Substitutions in a minibinder against ribosomal protein bS20

The target was bS20, a protein of the small ribosomal subunit, from Verrucomicrobiota. Its site ran along a helix rich in lysine and arginine and extended to a nearby loop and the start of a later helix.

Target sequence: MANTKASLKDIRQIEKRTEHNKQVRSRLKTLARKVKAARATGDSDQAKSAARDYIAASDKAAKSSIIHPNKANRHKASVSDLVR

Starting 94-residue minibinder: DEELIEMILIAIRIILMQLEEWEESDDDDMPADLLEEEADEIEAAAERILAQIAAAEASGRARSRRLRRAVRRFRRLVRRFRRERRRRRRRRQQ

Predicted starting complex, target first:
Amino acid sequence: MANTKASLKDIRQIEKRTEHNKQVRSRLKTLARKVKAARATGDSDQAKSAARDYIAASDKAAKSSIIHPNKANRHKASVSDLVR
Amino acid sequence: DEELIEMILIAIRIILMQLEEWEESDDDDMPADLLEEEADEIEAAAERILAQIAAAEASGRARSRRLRRAVRRFRRLVRRFRRERRRRRRRRQQ
Repeated sequence: MANTKASLKDIRQIEKRTEHNKQVRSRLKTLARKVKAARATGDSDQAKSAARDYIAASDKAAKSSIIHPNKANRHKASVSDLVR
Repeated sequence: DEELIEMILIAIRIILMQLEEWEESDDDDMPADLLEEEADEIEAAAERILAQIAAAEASGRARSRRLRRAVRRFRRLVRRFRRERRRRRRRRQQ
């Protein structure tokens, strides 16, 4: 009881972090869709640009522990052919 | 008290966001063991919140209509989570 205000502050911070993590994962899905769309249209420059963004966002998300490193590695592998 | 109710409501929202993330993750090539660990953590957190709700109800402190509505929704979604968890286990056995 006496610790309710401190606990409330902590749980509100956890809520904000949870919302942020969800937004980061949503951006990763958007980038994956951009790569898929660019491959389908044959726009090589757009596909390479989206792939680089996807790799960078995947690495950043894994470093922040938002996604598991195995997931980040699979994301990067899926577009590795585009970043040569 | 009002602060206790607010803490319970926020905890429910956090767990529901985690449930949404877990439901979306099956398609992401996560190892099955890691998905089960995440589901175990979500279930443990849900059980802790349900215990806090039961304690508040027993002490007469959880009479808010807002809390009762949130608790009903939460219980419904936990049941759905458990059904989906069983469904994913069956798919992995095929």

All structures and binding effects described here were computed, not measured. Each design was made from, and compared with, the best one so far, called the reference.

The first design combined E3A and E24Q in the binder's first helix, where Glu3 had rested on target Thr4 and Glu24 had formed a salt bridge with target Lys29. The pair was predicted to weaken binding. No reliable pose emerged, so the loss of either contact could have been responsible.

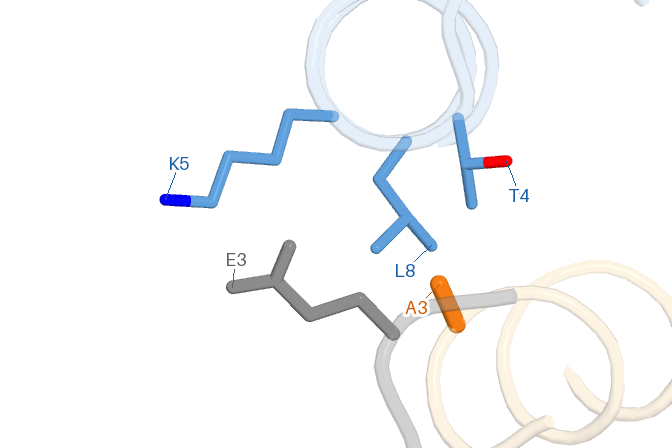
E3A near target Thr4, Lys5 and Leu8, with the old side chain gray, the new one orange and target residues blue. Each close-up shows one of several predicted models, with close polar atoms joined by dashes; only those that persist from model to model count as bonds in the text.

E3H changed only binder Glu3, the neighbor of target Thr4. Predicted binding weakened greatly, and the binder could not be placed with confidence. An acid may suit this basic end of the target helix better than a largely neutral ring.

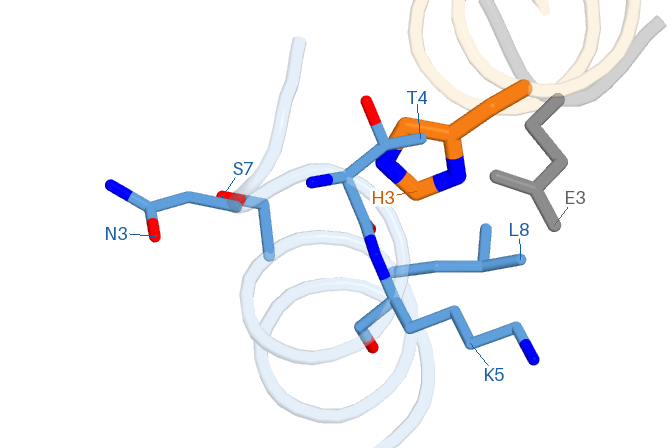
E3H, overlaid on the reference pose, near target Thr4, Lys5 and Leu8.

M17I and E20D altered the first helix where Met17 had lain against target Thr18 and Glu19, and Glu20 had paired with target Lys22. Together they were predicted to strengthen binding, and this design became the reference. Ile17 packed against target Thr18 and Lys22, while Asp20 kept the salt bridge. The pose shifted: binder Leu34 reached target Ile67 and binder Glu38 engaged target Asn21 and Arg25, while the binder's loop lost contacts with target Lys71 and Arg74. The shorter side chains may have let the second helix settle closer, though neither was tested alone.

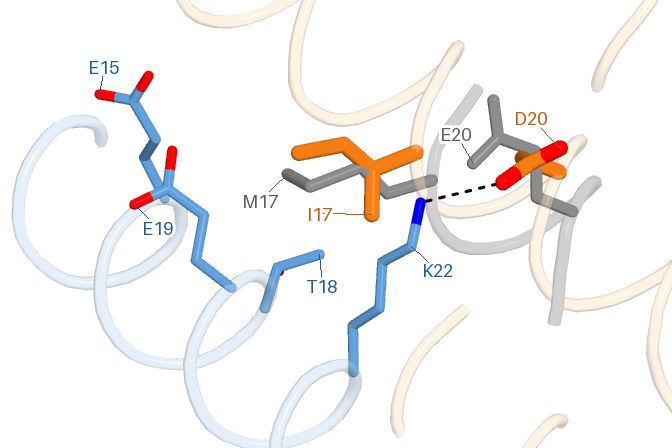
M17I and E20D with target Thr18, Glu19 and Lys22.

M7S and E38W came next. Binder Met7 had covered target Thr4, Ser7 and Leu8, while Glu38 had made a hydrogen bond to target Asn21 and a salt bridge to Arg25. The combination was predicted to weaken binding sharply and gave no dependable pose. Lost packing at one position, a bulky ring displacing polar bonds at the other, or both could account for this.

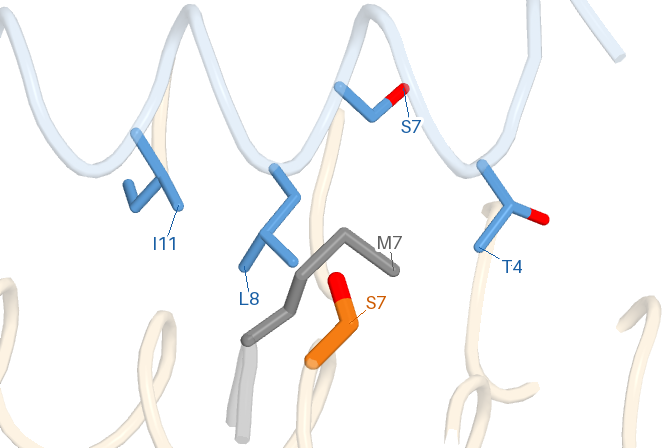
M7S, overlaid on the reference pose, with target Thr4, Ser7, Leu8 and Ile11.

M30D replaced a methionine in the binder's loop that had no lasting target contact in the reference. It was predicted to strengthen binding and was carried forward. Asp30 formed a salt bridge with target Arg74, and binder Leu34 gained contact with target Ile66. An acid facing this basic patch probably helped anchor the loop.

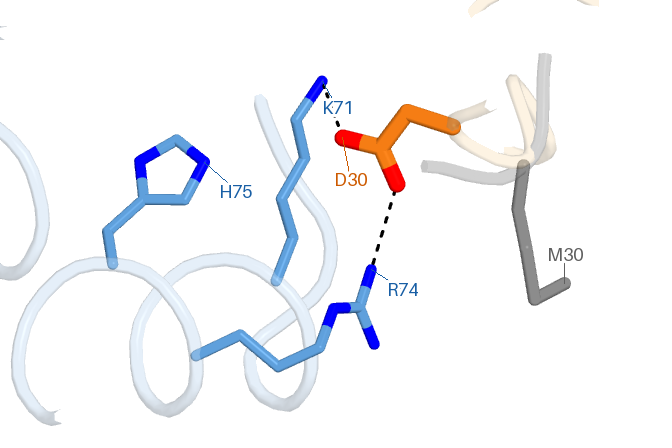
M30D near target Lys71, Arg74 and His75.

D30E lengthened the acid that had paired with target Arg74. Predicted binding was about the same, and Asp30 stayed. Glu30 only grazed target Lys71 and Arg74, and binder Leu34 and Leu35 lost contact with target Ile66 and Arg25, respectively. A new hydrogen bond from binder Gln52 to target Thr4 may have offset these losses.

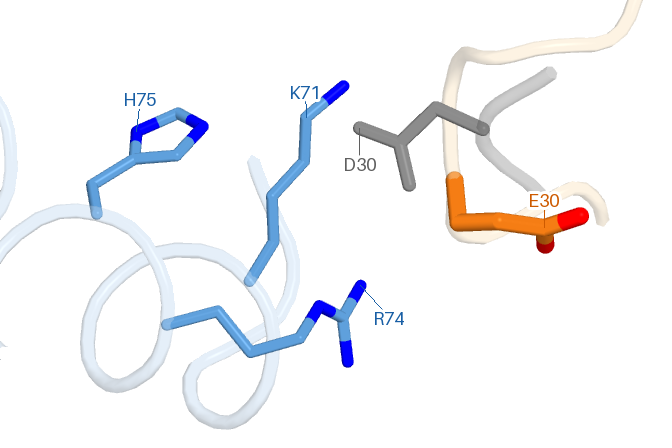
D30E near target Lys71, Arg74 and His75.

I17T was paired with P31K. Binder Ile17 had touched target Thr18, Glu19 and Lys22, whereas Pro31, in the loop, had scarcely reached target Arg74. This design was predicted to weaken binding. Thr17 retained only the Thr18 contact, and Lys31 lay against target Arg25, which binder Leu35 no longer touched. Lys31 also came close to target Lys29, so both charge repulsion and reduced packing were plausible causes.

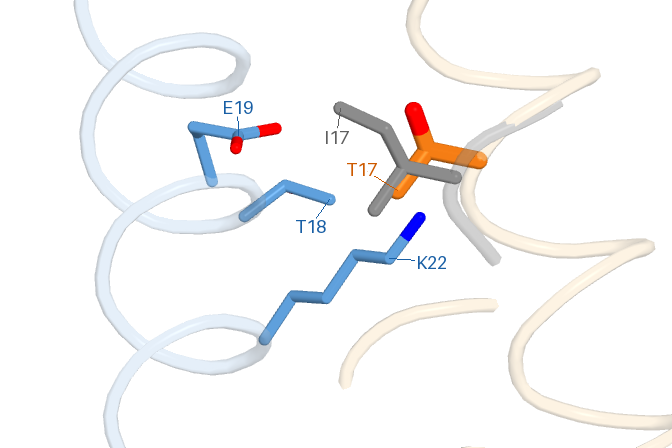
I17T with target Thr18, Glu19 and Lys22.

D33A removed an acid from the binder's loop that had no consistent partner on the target. It left predicted binding essentially unchanged and was not kept. Ala33 found no partner either, suggesting that negative charge mattered little where it did not meet a basic residue.

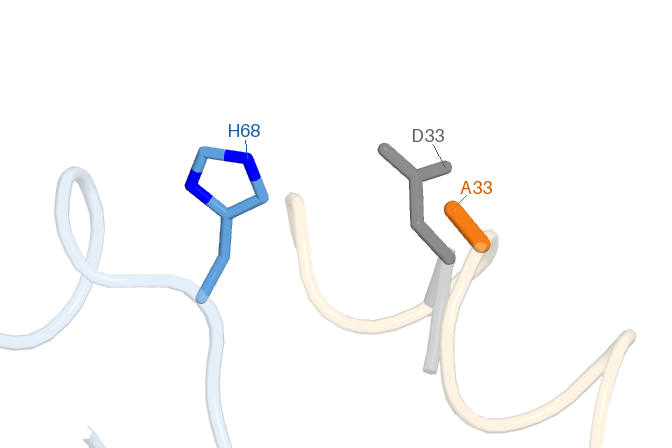
D33A near target His68.

In the binder's second helix, L35I and E38Q changed two neighbors of target Arg25. Leu35 had leaned on it, and Glu38 had paired with its charge while hydrogen bonding to target Asn21. A large weakening of binding was predicted, with no trustworthy pose. Glutamine cannot form a salt bridge, and isoleucine branches closer to the backbone than leucine, so either could have loosened the hold on Arg25.

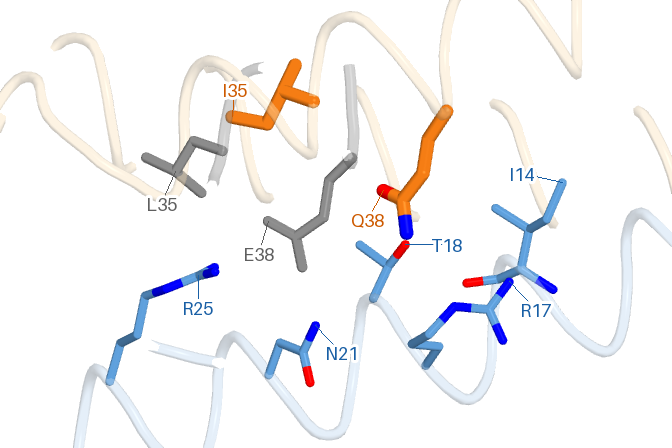
L35I and E38Q, overlaid on the reference pose, with target Arg17, Asn21 and Arg25.

I14K and D20E replaced binder Ile14, which had nestled against target Ile11, Ile14 and Glu15, and binder Asp20, the partner of target Lys22. They were predicted to weaken binding severely, and the pose became uncertain. Glutamate at position 20 had paired with Lys22 in the starting design, so a charge entering the hydrophobic patch seemed the likelier cause, although the two effects were not separated.

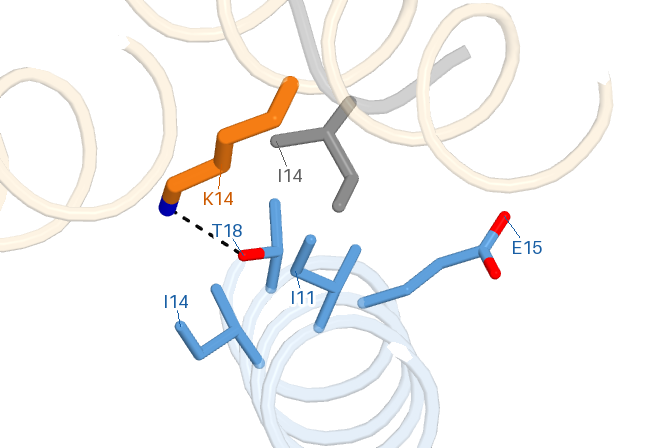
I14K with target Ile11, Ile14, Glu15 and Thr18.

I10M changed a first-helix residue that had packed against target Ile11 and Glu15. The substitution was predicted to weaken binding. Met10 still met target Ile11 but touched Arg12 in place of Glu15. Hydrophobicity alone appeared insufficient here, perhaps because flexible methionine filled the space less snugly than branched isoleucine.

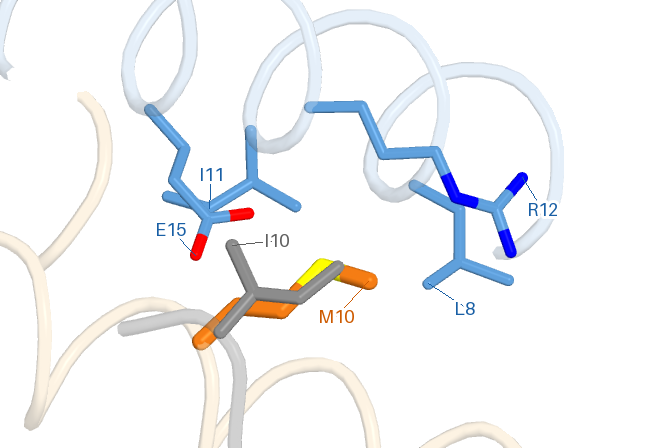
I10M with target Leu8, Ile11, Arg12 and Glu15.

E6F and R13Q removed two charges from the first helix. Glu6 had touched target Leu8 and paired with Arg12, while Arg13 had formed salt bridges with target Glu15 and Glu19. Little change in binding was predicted, and the reference stood. Phe6 kept the Leu8 contact, and Gln13 only brushed Glu15. These salt bridges may have contributed little, as is common for those exposed to water, or the ring's packing may have compensated.

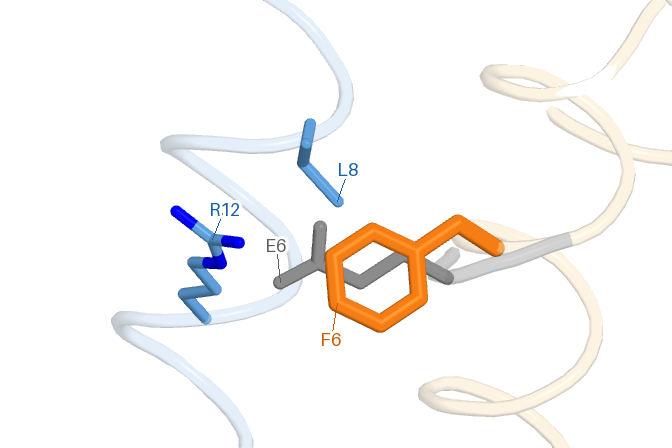
E6F with target Leu8 and Arg12.

I14H and L34M affected separate parts of the site. Binder Ile14 had sat on target Ile11, Ile14 and Glu15, and binder Leu34 on the target loop at Ser65, Ile66 and Ile67. Predicted binding weakened greatly, and no convincing placement was found. A polar ring among the isoleucines or a more flexible side chain against the loop could each have disturbed the fit.

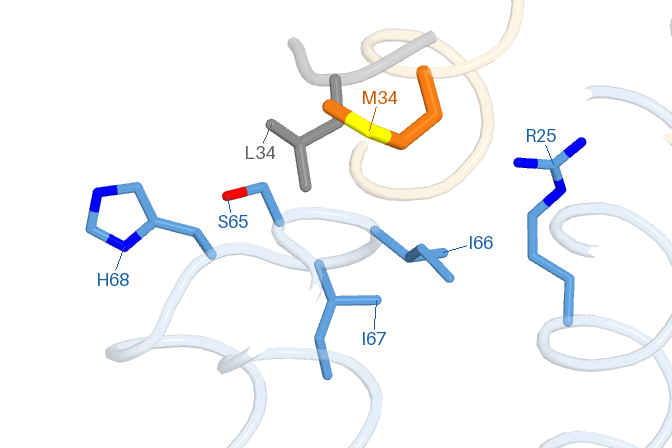
L34M with target Ser65, Ile66, Ile67 and His68.

P31L replaced the binder's loop proline, which had only skimmed target Arg74. This was predicted to weaken binding substantially. Leu31 made no stable contact, binder Leu34 lost target Ser65 and Ile66, and binder Leu35 lost target Arg25. Because proline restricts the backbone, it had probably helped position the start of the second helix, a role that the earlier P31K would also have removed.

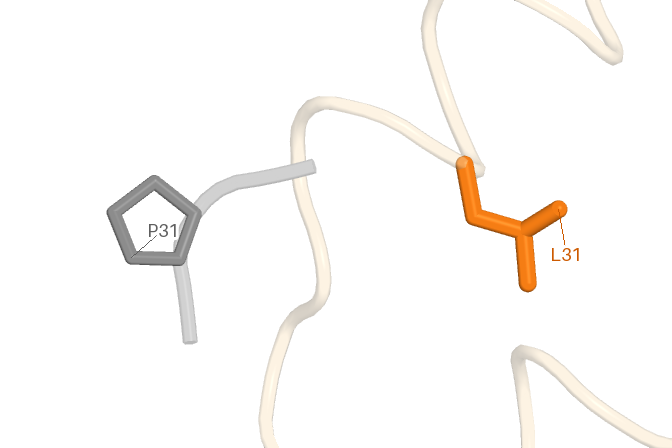
P31L, with no target residue close enough to be drawn.

A45W placed a large ring on the second helix, where alanine had hardly reached target Ile11 and Ile14. Binding was predicted to strengthen, making this design the reference. Trp45 spread across target Ser7, Asp10, Ile11 and Ile14. It likely filled space that the methyl group had left open, extending the hydrophobic contact made by binder Ile10 and Ile14.

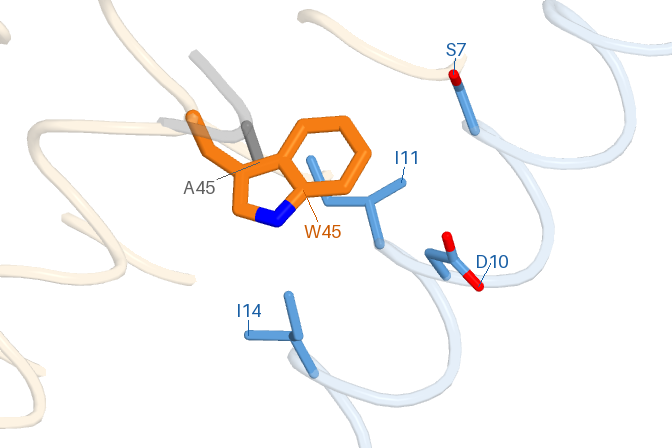
A45W with target Ser7, Asp10, Ile11 and Ile14.

I10P was combined with E41N. Binder Ile10 had contacted target Ile11 and Glu15, while Glu41, on the second helix, had touched target Ile14 and paired with Arg17. The prediction was a steep weakening of binding. Pro10 kept only Ile11, and Asn41 had no regular partner. Binder Glu3 lost target Thr4 and Leu8, and Trp45 lost target Ser7, although new contacts formed with target Thr4 and Ala6. Proline may have distorted the first helix, but the missing salt bridge could also have contributed.

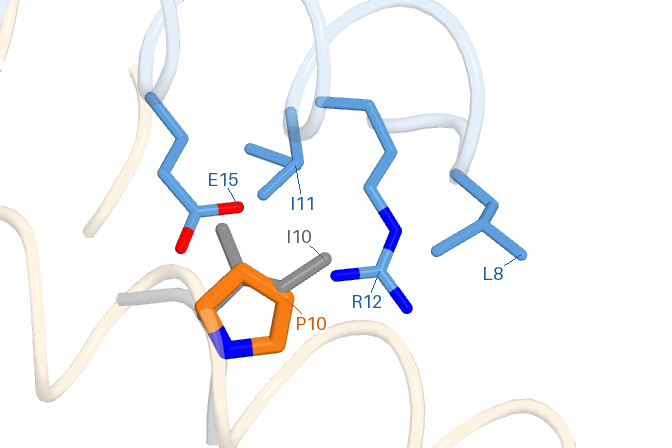
I10P with target Leu8, Ile11, Arg12 and Glu15.

L16N and S59A changed residues in the binder's first and second helices, neither in steady contact with the target. They were predicted to leave binding much as it was and were not retained. The new side chains also stayed off the interface, which probably explained the tolerance.

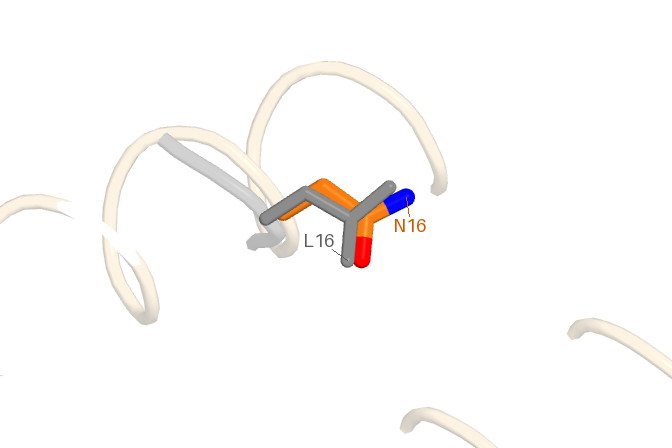
L16N, with no target residue close enough to be drawn.

The best design overall carried M17I, E20D, M30D and A45W, and was predicted to bind far more strongly than the start, with a confidently modelled interface.

Final sequence: DEELIEMILIAIRIILIQLDEWEESDDDDDPADLLEEEADEIEAWAERILAQIAAAEASGRARSRRLRRAVRRFRRLVRRFRRERRRRRRRRQQ

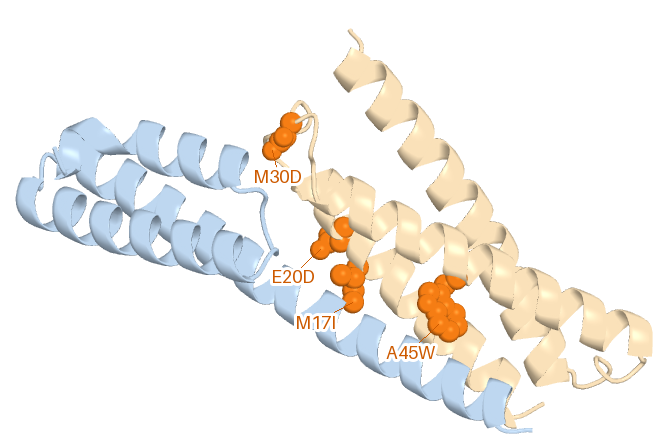
The final complex, with the target pale blue, the binder pale orange and side chains that differ from the start as orange spheres.

The predictions favored a hydrophobic strip laid along the target helix from Ser7 to Thr18. On the binder, this meant Met7, branched isoleucines at positions 10, 14 and 17, and a large aromatic residue at 45, with Leu34 covering the target loop from Ser65 to His68. Around this strip they favored acids facing basic target residues: binder Asp20 at Lys22, Glu24 at Lys29, Asp30 at Arg74, Glu38 at Arg25 and Glu41 at Arg17. Many of these preferences rested on paired substitutions, while single ones supported Ile10, Trp45, an acid at 30, Glu3 and the loop's Pro31.

The changes to avoid, by the same predictions, were polar or charged residues in the binder's hydrophobic strip, methionine or proline at position 10, replacement of Pro31, and loss of the acids at 3 and 38. Binder positions 6, 13, 16, 33 and 59 tolerated the substitutions tried.